# A nanobody against a diguanylate cyclase, swap by swap

The target was a diguanylate cyclase from Pseudoalteromonas espejiana, or possibly one domain of it: MECGDDLAIILIDIDHFKLFNDRYGHVEGDLCLYNVAQAIACTVSRTEDFVARYGGEEFVVLLPQTDKQGALFIAEHIQKAIEELQIPHADSFTGYLTLSMGINAINKDVECAQKDFIKAADSALYYSKRQGRNCLALS

The starting binder was a nanobody of 117 residues: QVQLVESGGGLVQPGGSLRLSCAASRSISDFLLMGWYRQAPGKERESVASHLGEDMKLYADSVKGRFTISRDNAKNTVYLQMNSLKPEDTAVYYCTTLDLRRLKLSWGQGTQVTVSS

In silico complex, binder last:
Amino acid sequence: MECGDDLAIILIDIDHFKLFNDRYGHVEGDLCLYNVAQAIACTVSRTEDFVARYGGEEFVVLLPQTDKQGALFIAEHIQKAIEELQIPHADSFTGYLTLSMGINAINKDVECAQKDFIKAADSALYYSKRQGRNCLALS
Amino acid sequence: QVQLVESGGGLVQPGGSLRLSCAASRSISDFLLMGWYRQAPGKERESVASHLGEDMKLYADSVKGRFTISRDNAKNTVYLQMNSLKPEDTAVYYCTTLDLRRLKLSWGQGTQVTVSS
């Protein structure tokens, strides 16, 4: 019996990716996207989890049966996996490629429209970018 | 509970095309996610293509550029146009939905796609 099932979403954006492509070219950008996608997929490995790239440099992770704390744990592991790739990015503050992430989660006890569920994660992503990037934010 | 009816599978030669359809028993504008997973012999199910919310179309990297997801809200139907098919696309394709009331995936019965010369 599963009372109070949870669902989480993580929206992910590669920091300064337009600058990456401008400096290194689109072939290197495509390789970077591939490596980032692989690192995310390895971190988010349950069969029911949904991982996809959209908008060129954005990723979405949908996590059934996952609350905010579980989503935060996954997002932190994604961040560490990207740090371990050590992809050089001369126009990044750290000198390396980084991600910004926005997280939202709900349970069956919370009535929520589709647009509000996704928008909360998108607003958190926007906030993480305004905080200086290379971070994550919860809604 | 939603009922999902898939159609359009079949046998096709490499390089060929198929169009899958999935009709839902209720308004598809109610689903957070509606799209397609597939399961090849001996492999786990994987996501293929989905609508997420109103505006997002999402594709697995292995099908991007070859497959196109679309929907017709008036018919409560989601489509998967599959072009340039490869033997690696051989699988049972499942229509899949997620709504915010259930918070877990619902599945159709699946339709077989076989790409073979």
């Amino acid at each position: 019996m599963e009372c109070g099932d949870d669902l989480a979403i993580i929206l992910i954006d590669i920091d300064h990716f337009k600058l990456f492509n401008d400096r290194y070219g689109h072939v290197e950008g495509d390789l970077c996207l591939y490596n980032v996608a692989q690192a995310i997929a390895c971190t988010v490995s349950r069969t029911e989890d949904f991982v996809a790239r959209y908008g060129g440099e954005e990723f979405v992770v949908l996590l059934p049966q996952t609350d905010k704390q579980g989503a935060l744990f996954i997002a932190e592991h994604i961040q560490k996996a990207i740090e371990e790739l050590q992809i050089p990015h001369a126009d990044s503050f750290t000198g390396y490629l980084t991600l910004s992430m926005g997280i939202n989660a709900i349970n069956k006890d919370v009535e929520c429209a589709q647009k509000d569920f996704i928008k909360a994660a998108d607003s958190a992503l926007y906030y993480s970018k305004r905080q200086g990037r290379n971070c994550l934010a919860l809604s | 509970q939603v009922q999902l009816v898939e159609s359009g599978g079949g046998l096709v030669q490499p390089g060929g095309s198929l169009r899958l359809s999935c009709a839902a028993s209720r308004s598809i504008s109610d689903f957070l996610l509606m799209g397609w997973y597939r399961q090849a012999p001996g492999k786990e199910r994987e996501s293929v293509a989905s609508h997420l919310g109103e505006d997002m179309k999402l594709y697995a990297d292995s099908v991007k550029g070859r497959f196109t997801i679309s929907r017709d809200n008036a018919k409560n139907t989601v489509y998967l146009q599959m072009n340039s098919l490869k033997p690696e696309d051989t699988a049972v394709y499942y229509c899949t939905t997620l709504d915010l009331r259930r918070l877990k995936l619902s599945w159709g019965q699946g339709t077989q796609v076989t790409v073979s010369s």

Residues are numbered sequentially along each chain, not by an antibody scheme. All structures and outcomes here were computed, and none was checked by experiment.

The site had a largely hydrophobic middle, where the target's strands presented Leu7, Phe50, Ala52, Val60, Leu62 and Ile106, and a helix added Gln114, Phe117 and Ile118. Around it lay Arg53, Tyr54 and loops rich in charged residues. The nanobody met this surface with its three binding loops, CDR1 to CDR3, and part of its framework. A script chose the swaps, making each variant from the best design so far.

## The strands and the acidic loop beside them

The swap L58I, in CDR2, left predicted binding essentially unchanged. Like leucine, isoleucine rested against the target's Phe50, Ala52 and Tyr54, though it did not reach Val60. Some CDR1 contacts with the target's Gln114 also disappeared, at no evident cost. The starting design was retained.

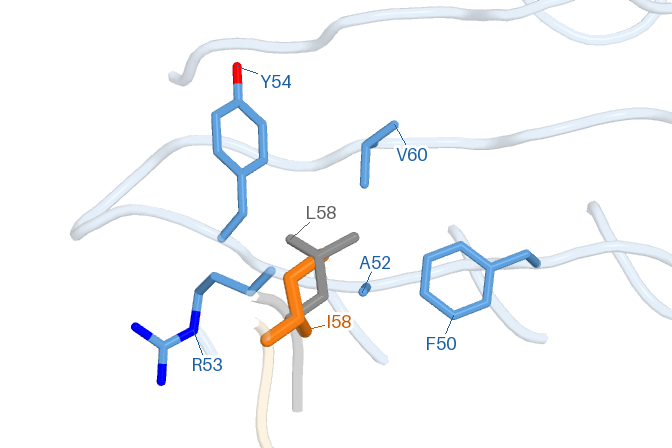
L58I beside the target's Phe50, Ala52, Tyr54 and Val60, with the old side chain in gray, the new one in orange and target residues in blue. Here and below, any dashes link polar atoms that lie close in one sampled model; the discussion ignores those that don't recur across predictions.

With L105R in CDR3, the modelled interaction got stronger. Leucine had only grazed the target's Glu48, whereas arginine lay against it and formed a hydrogen bond to its backbone. A long, positively charged donor probably suited this acidic loop better. The binder's Asp30 and Phe31 lost their backbone hydrogen bonds to the target's Gln114, and framework Ser47 left the target's Phe50, but this variant became the best design so far.

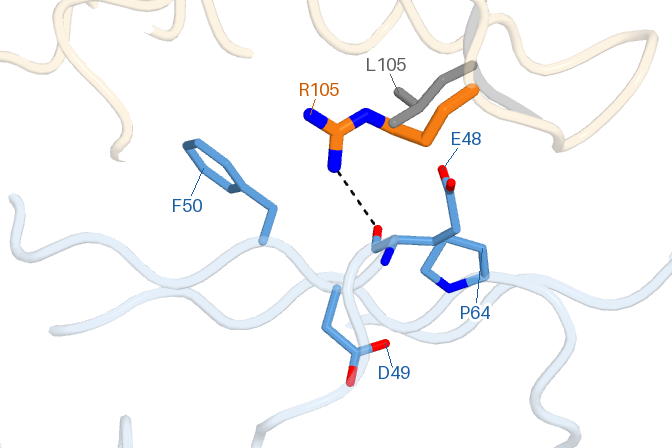
L105R with the target's Glu48, Asp49, Phe50 and Pro64.

## CDR1, CDR2 and the hydrophobic middle

L32H, in CDR1, was predicted to be strongly deleterious. Leucine had bridged the target's strand residue Leu62 and helix residues Gln114, Phe117 and Ile118. In the variant the nanobody bound in a different orientation, with histidine against the target's Tyr54 instead. A polar ring seemed a poor substitute in this greasy spot, and Leu32 stayed.

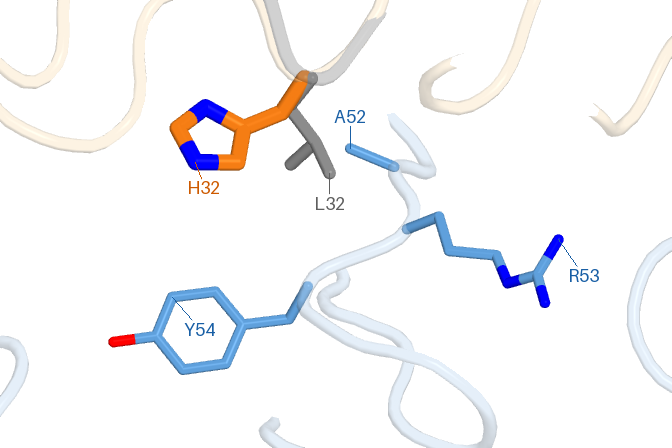
L32H, with the old binder laid onto the new pose, near the target's Ala52, Arg53 and Tyr54.

Pairing L33Y in CDR1 with S50Y in CDR2 made predicted affinity much lower. The binder's Tyr33 kept leucine's contact with the target's Leu62 but lost Phe50, which the binder's position 50 still touched. Elsewhere, the binder's Gly53 gained a backbone hydrogen bond to the target's Gln114, while Asp61 lost its salt bridge to the target's Arg53 and Arg105 no longer lay against the target's Glu48. Two large rings may have crowded the interface, though neither could be blamed alone. Both were dropped.

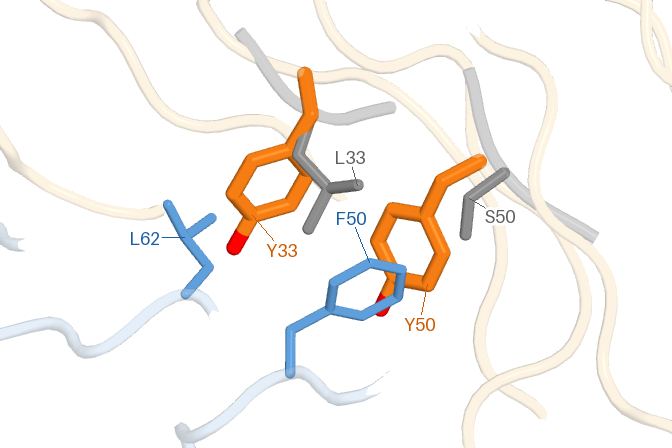
L33Y and S50Y with the target's Phe50 and Leu62.

The CDR1 swap S29V was predicted to be neutral and was not carried forward. Serine and valine both hydrogen-bonded to the target's Gln114 through their backbone, which probably explained why the side chain mattered so little.

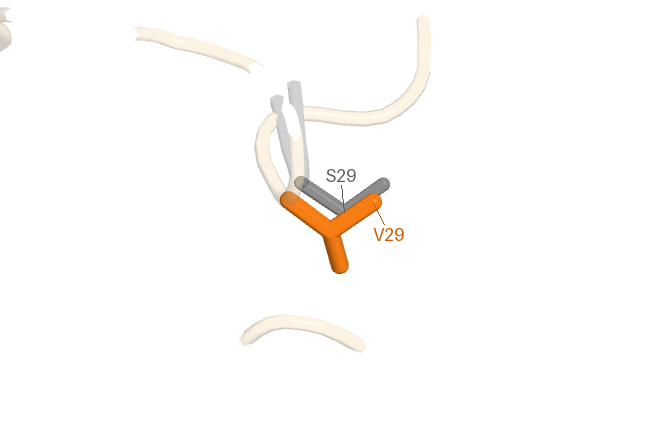
S29V, with no target residue close enough to be drawn.

Back in CDR2, L58V made no appreciable difference to predicted binding. The shorter valine still met the target's Ala52 and Tyr54 but gave up Phe50, suggesting that this particular contact was dispensable. Leucine remained in place.

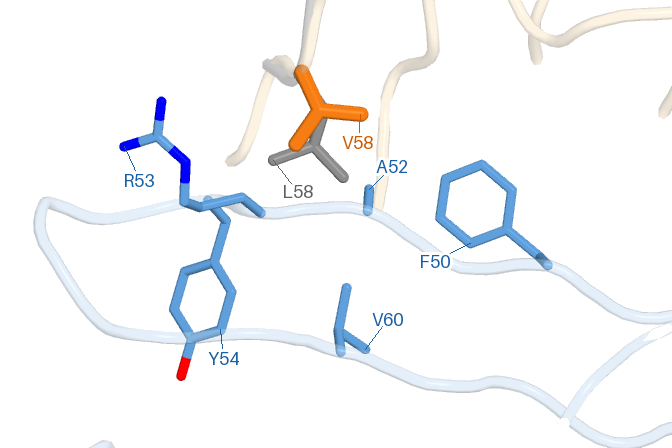
L58V among the target's Phe50, Ala52, Arg53, Tyr54 and Val60.

## CDR3 and the surface around the helix

A variant carrying D30E in CDR1 and L100V in CDR3 had reduced predicted binding and was set aside. The binder's Asp30 had only brushed the target's Gln114, and glutamate found no lasting partner. The binder's Leu100 had nestled against the target's Ala113, Gln114 and Phe117, whereas valine merely skimmed Ile106, Cys112 and Gln114. Lost packing at position 100 was a plausible cause, but the swaps were not tested separately.

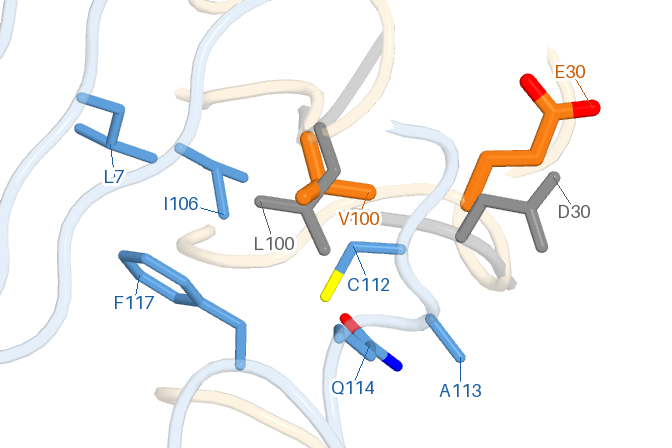
L100V and D30E, with target residues including Ile106, Ala113, Gln114 and Phe117.

After L103S in CDR3, the modelled interaction was about as strong as before. Leucine had contacted the target's Asp6, Leu7, Ile106 and Asn107. Serine instead met Asp5 and Gln65 and hydrogen-bonded to the backbone of Gly4. CDR1 also regained backbone hydrogen bonds to the target's Gln114, and the binder's Leu100 reached Ile106. Gains and losses apparently balanced, and the swap was not kept.

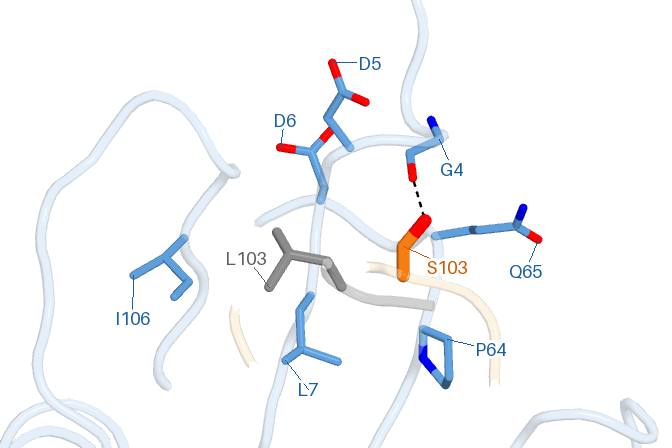
L103S near the target's Gly4, Asp5, Asp6, Leu7, Gln65 and Ile106.

L100F, also in CDR3, improved predicted binding. Phenylalanine preserved leucine's contacts with the target's Ala113, Gln114 and Phe117 and extended to Leu7, Ile106 and Cys112. The ring appeared to fill a hydrophobic recess that leucine had only partly occupied. In addition, the binder's Phe31 recovered its backbone hydrogen bond to Gln114, and its Arg105 bonded to the backbone of the target's Asp49. Phe100 joined Arg105 in the best design so far.

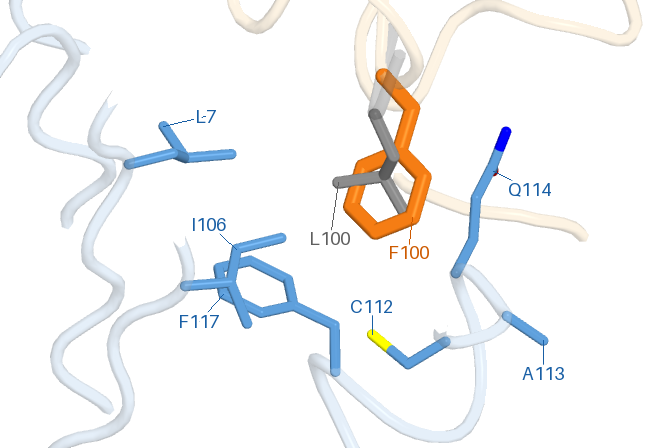
L100F with the target's Leu7, Ile106, Cys112, Ala113, Gln114 and Phe117.

## Where the helix meets the strands

In CDR1, L32I was expected neither to help nor to hurt. Isoleucine stayed against the target's Gln114, Phe117 and Ile118 but lost Leu62, which the binder's Leu98 picked up. The hydrogen bonds gained with Phe100 disappeared, as did the contact between the binder's Leu103 and the target's Ile106. Unlike histidine, another aliphatic residue seemed able to hold the helix. The design kept its leucine.

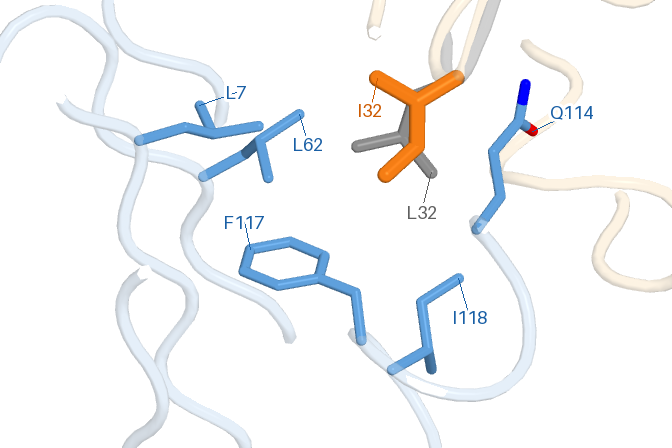
L32I beside the target's Leu62, Gln114, Phe117 and Ile118.

When F31V in CDR1 was combined with G53V in CDR2, the modelled interaction got far weaker. The binder's Val53 settled against the target's Ile118, which glycine had hardly reached, but the binder's Leu32 lost both Ile118 and Phe117. The backbone hydrogen bonds from binder positions 29 and 31 to the target's Gln114 went too. Added bulk at 53 may have pushed CDR1 off the helix, or removing the ring at 31 may have reshaped the loop. The pair was discarded.

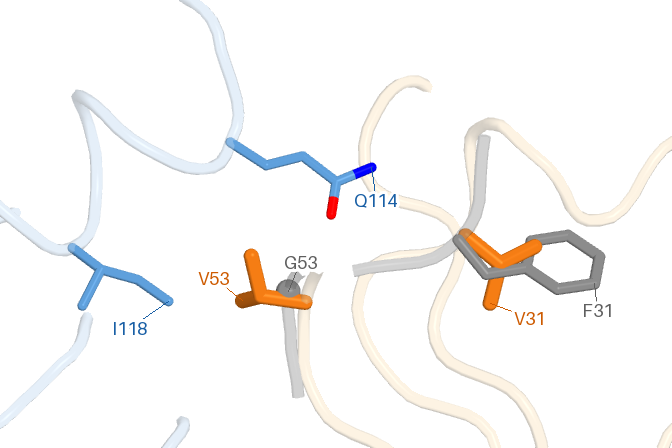
G53V and F31V with the target's Gln114 and Ile118.

Together, L33D in CDR1 and L98V in CDR3 sharply reduced predicted binding, so neither was adopted. Aspartate touched the target's Leu62 but no longer Phe50, while valine kept the target's Leu7 and added Leu62. In the framework, Ser47 met Phe50 and Tyr37 hydrogen-bonded to the backbone of the target's Asp49, as the binder's Arg105 lost its own bond there. Burying a charge among hydrophobic residues was the likeliest problem, although a role for Val98 could not be excluded.

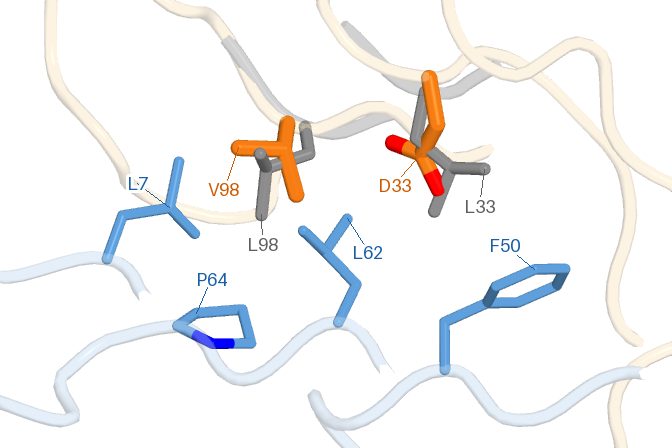
L98V and L33D with the target's Leu7, Phe50, Leu62 and Pro64.

## The polar loops and the patch around the target's Tyr54

S29N in CDR1 and L103R in CDR3 left predicted affinity about level. Asparagine maintained the backbone hydrogen bond to the target's Gln114. Arginine, like leucine, lay along the target's Leu7 and Ile106, and it added hydrogen bonds to the backbones of Asp5 and Asn107, while the binder's Leu98 lost Leu7. New hydrogen bonds often gain little where water can supply the same ones, which may have applied here. Neither swap was retained.

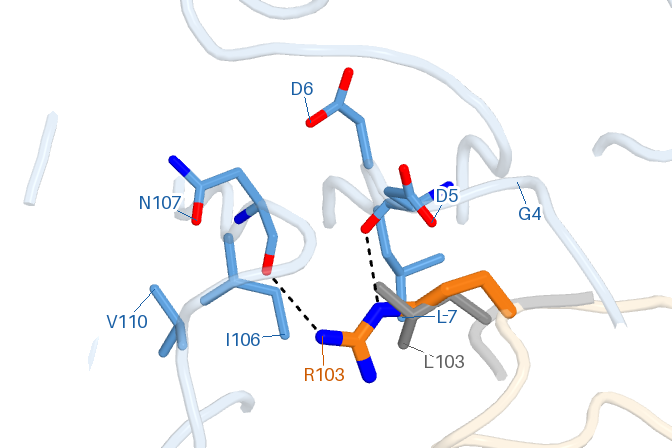
L103R near the target's Gly4, Asp5, Leu7, Ile106 and Asn107.

L58W, in CDR2, was expected to hurt binding. Tryptophan kept the target's Ala52 but traded Phe50 and Tyr54 for Arg53, hydrogen-bonding to its backbone. Meanwhile framework Asp61 lost its salt bridge with Arg53, and framework Tyr37 lost Phe50. Since isoleucine and valine had been tolerated, the large ring probably disturbed its neighbors. Leu58 stayed.

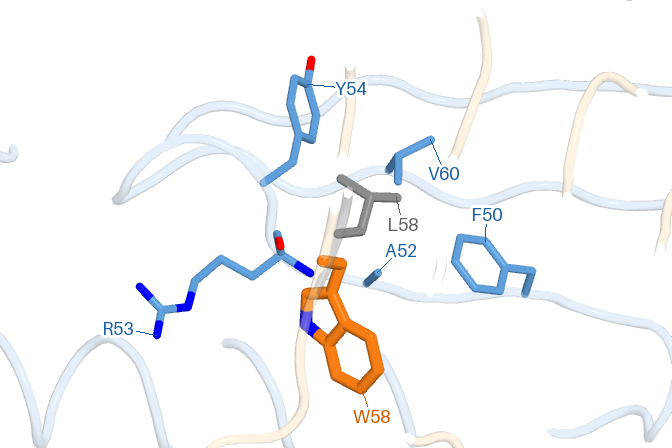
L58W with the target's Phe50, Ala52, Arg53, Tyr54 and Val60.

With M56I in CDR2 and L103G in CDR3, predicted affinity was higher. In the best design so far, methionine had contacted only the target's Tyr54, whereas isoleucine also reached Ile118. The binder's Leu52 shifted from the target's Val60 to Tyr54, Leu62 and Ile118. Glycine gave up leucine's packing around the target's Leu7 and Ile106, leaving only glancing contacts. A snugger CDR2 may have driven the gain, but a more flexible CDR3 could also have contributed. Both swaps were carried forward.

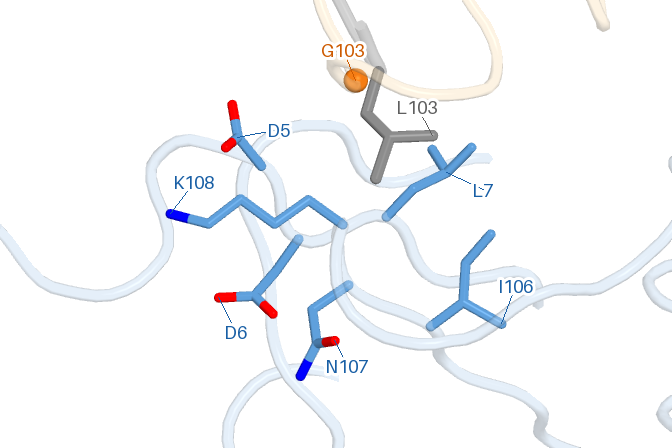
L103G beside the target's Asp5, Asp6, Leu7, Ile106, Asn107 and Lys108.

The CDR3 swap R101H was predicted to be neutral and was not taken up. Arginine had hydrogen-bonded to the backbones of the target's Lys108 and Val110, while histidine made no persistent contact. The contacts did not explain why that loss cost so little.

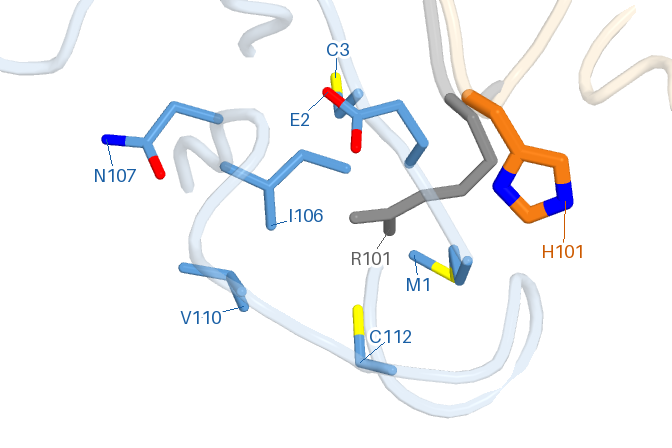
R101H with target residues including Ile106, Asn107, Val110 and Cys112.

## The whole interface

The best design overall carried M56I, L100F, L103G and L105R. Its predicted binding was greatly improved over the start, and its interface was modelled with confidence.

Its sequence was: QVQLVESGGGLVQPGGSLRLSCAASRSISDFLLMGWYRQAPGKERESVASHLGEDIKLYADSVKGRFTISRDNAKNTVYLQMNSLKPEDTAVYYCTTLDFRRGKRSWGQGTQVTVSS

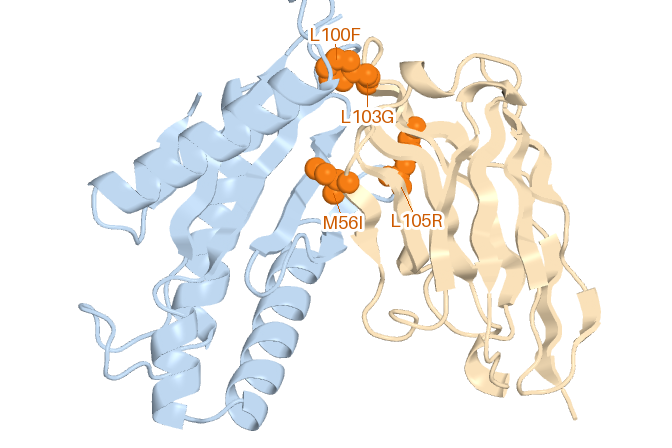
The final complex, with the target in pale blue, the binder in pale orange and the side chains that differ from the start as orange spheres.

The predictions favored well-fitted hydrophobic side chains across the target's strands and helix. On the binder, that meant leucine or isoleucine at 32, leucine at 33 against the target's Phe50 and Leu62, and phenylalanine at 100 between the target's Leu7, Ile106 and Phe117. In CDR2, Leu52 and Ile56 covered the target's Tyr54 and Ile118, while position 58 accepted leucine, isoleucine or valine.

At the edge, the models favored arginine at binder position 105, bonded to the target's Glu48 and Asp49 backbones. The best design also kept the salt bridge from its Asp61 to the target's Arg53, and CDR1 backbone hydrogen bonds to the target's Gln114. Binder positions 29, 101 and 103 tolerated the alternatives tried.

The predictions argued against histidine at 32 and tryptophan at 58. Less certainly, because the swaps came in pairs, they also disfavored a charge at 33, bulky rings at 33 and 50, a larger residue at 53, and smaller ones at 31 or 100. Overall, they favored filling the available hydrophobic space without crowding it, and keeping polar groups at the rim.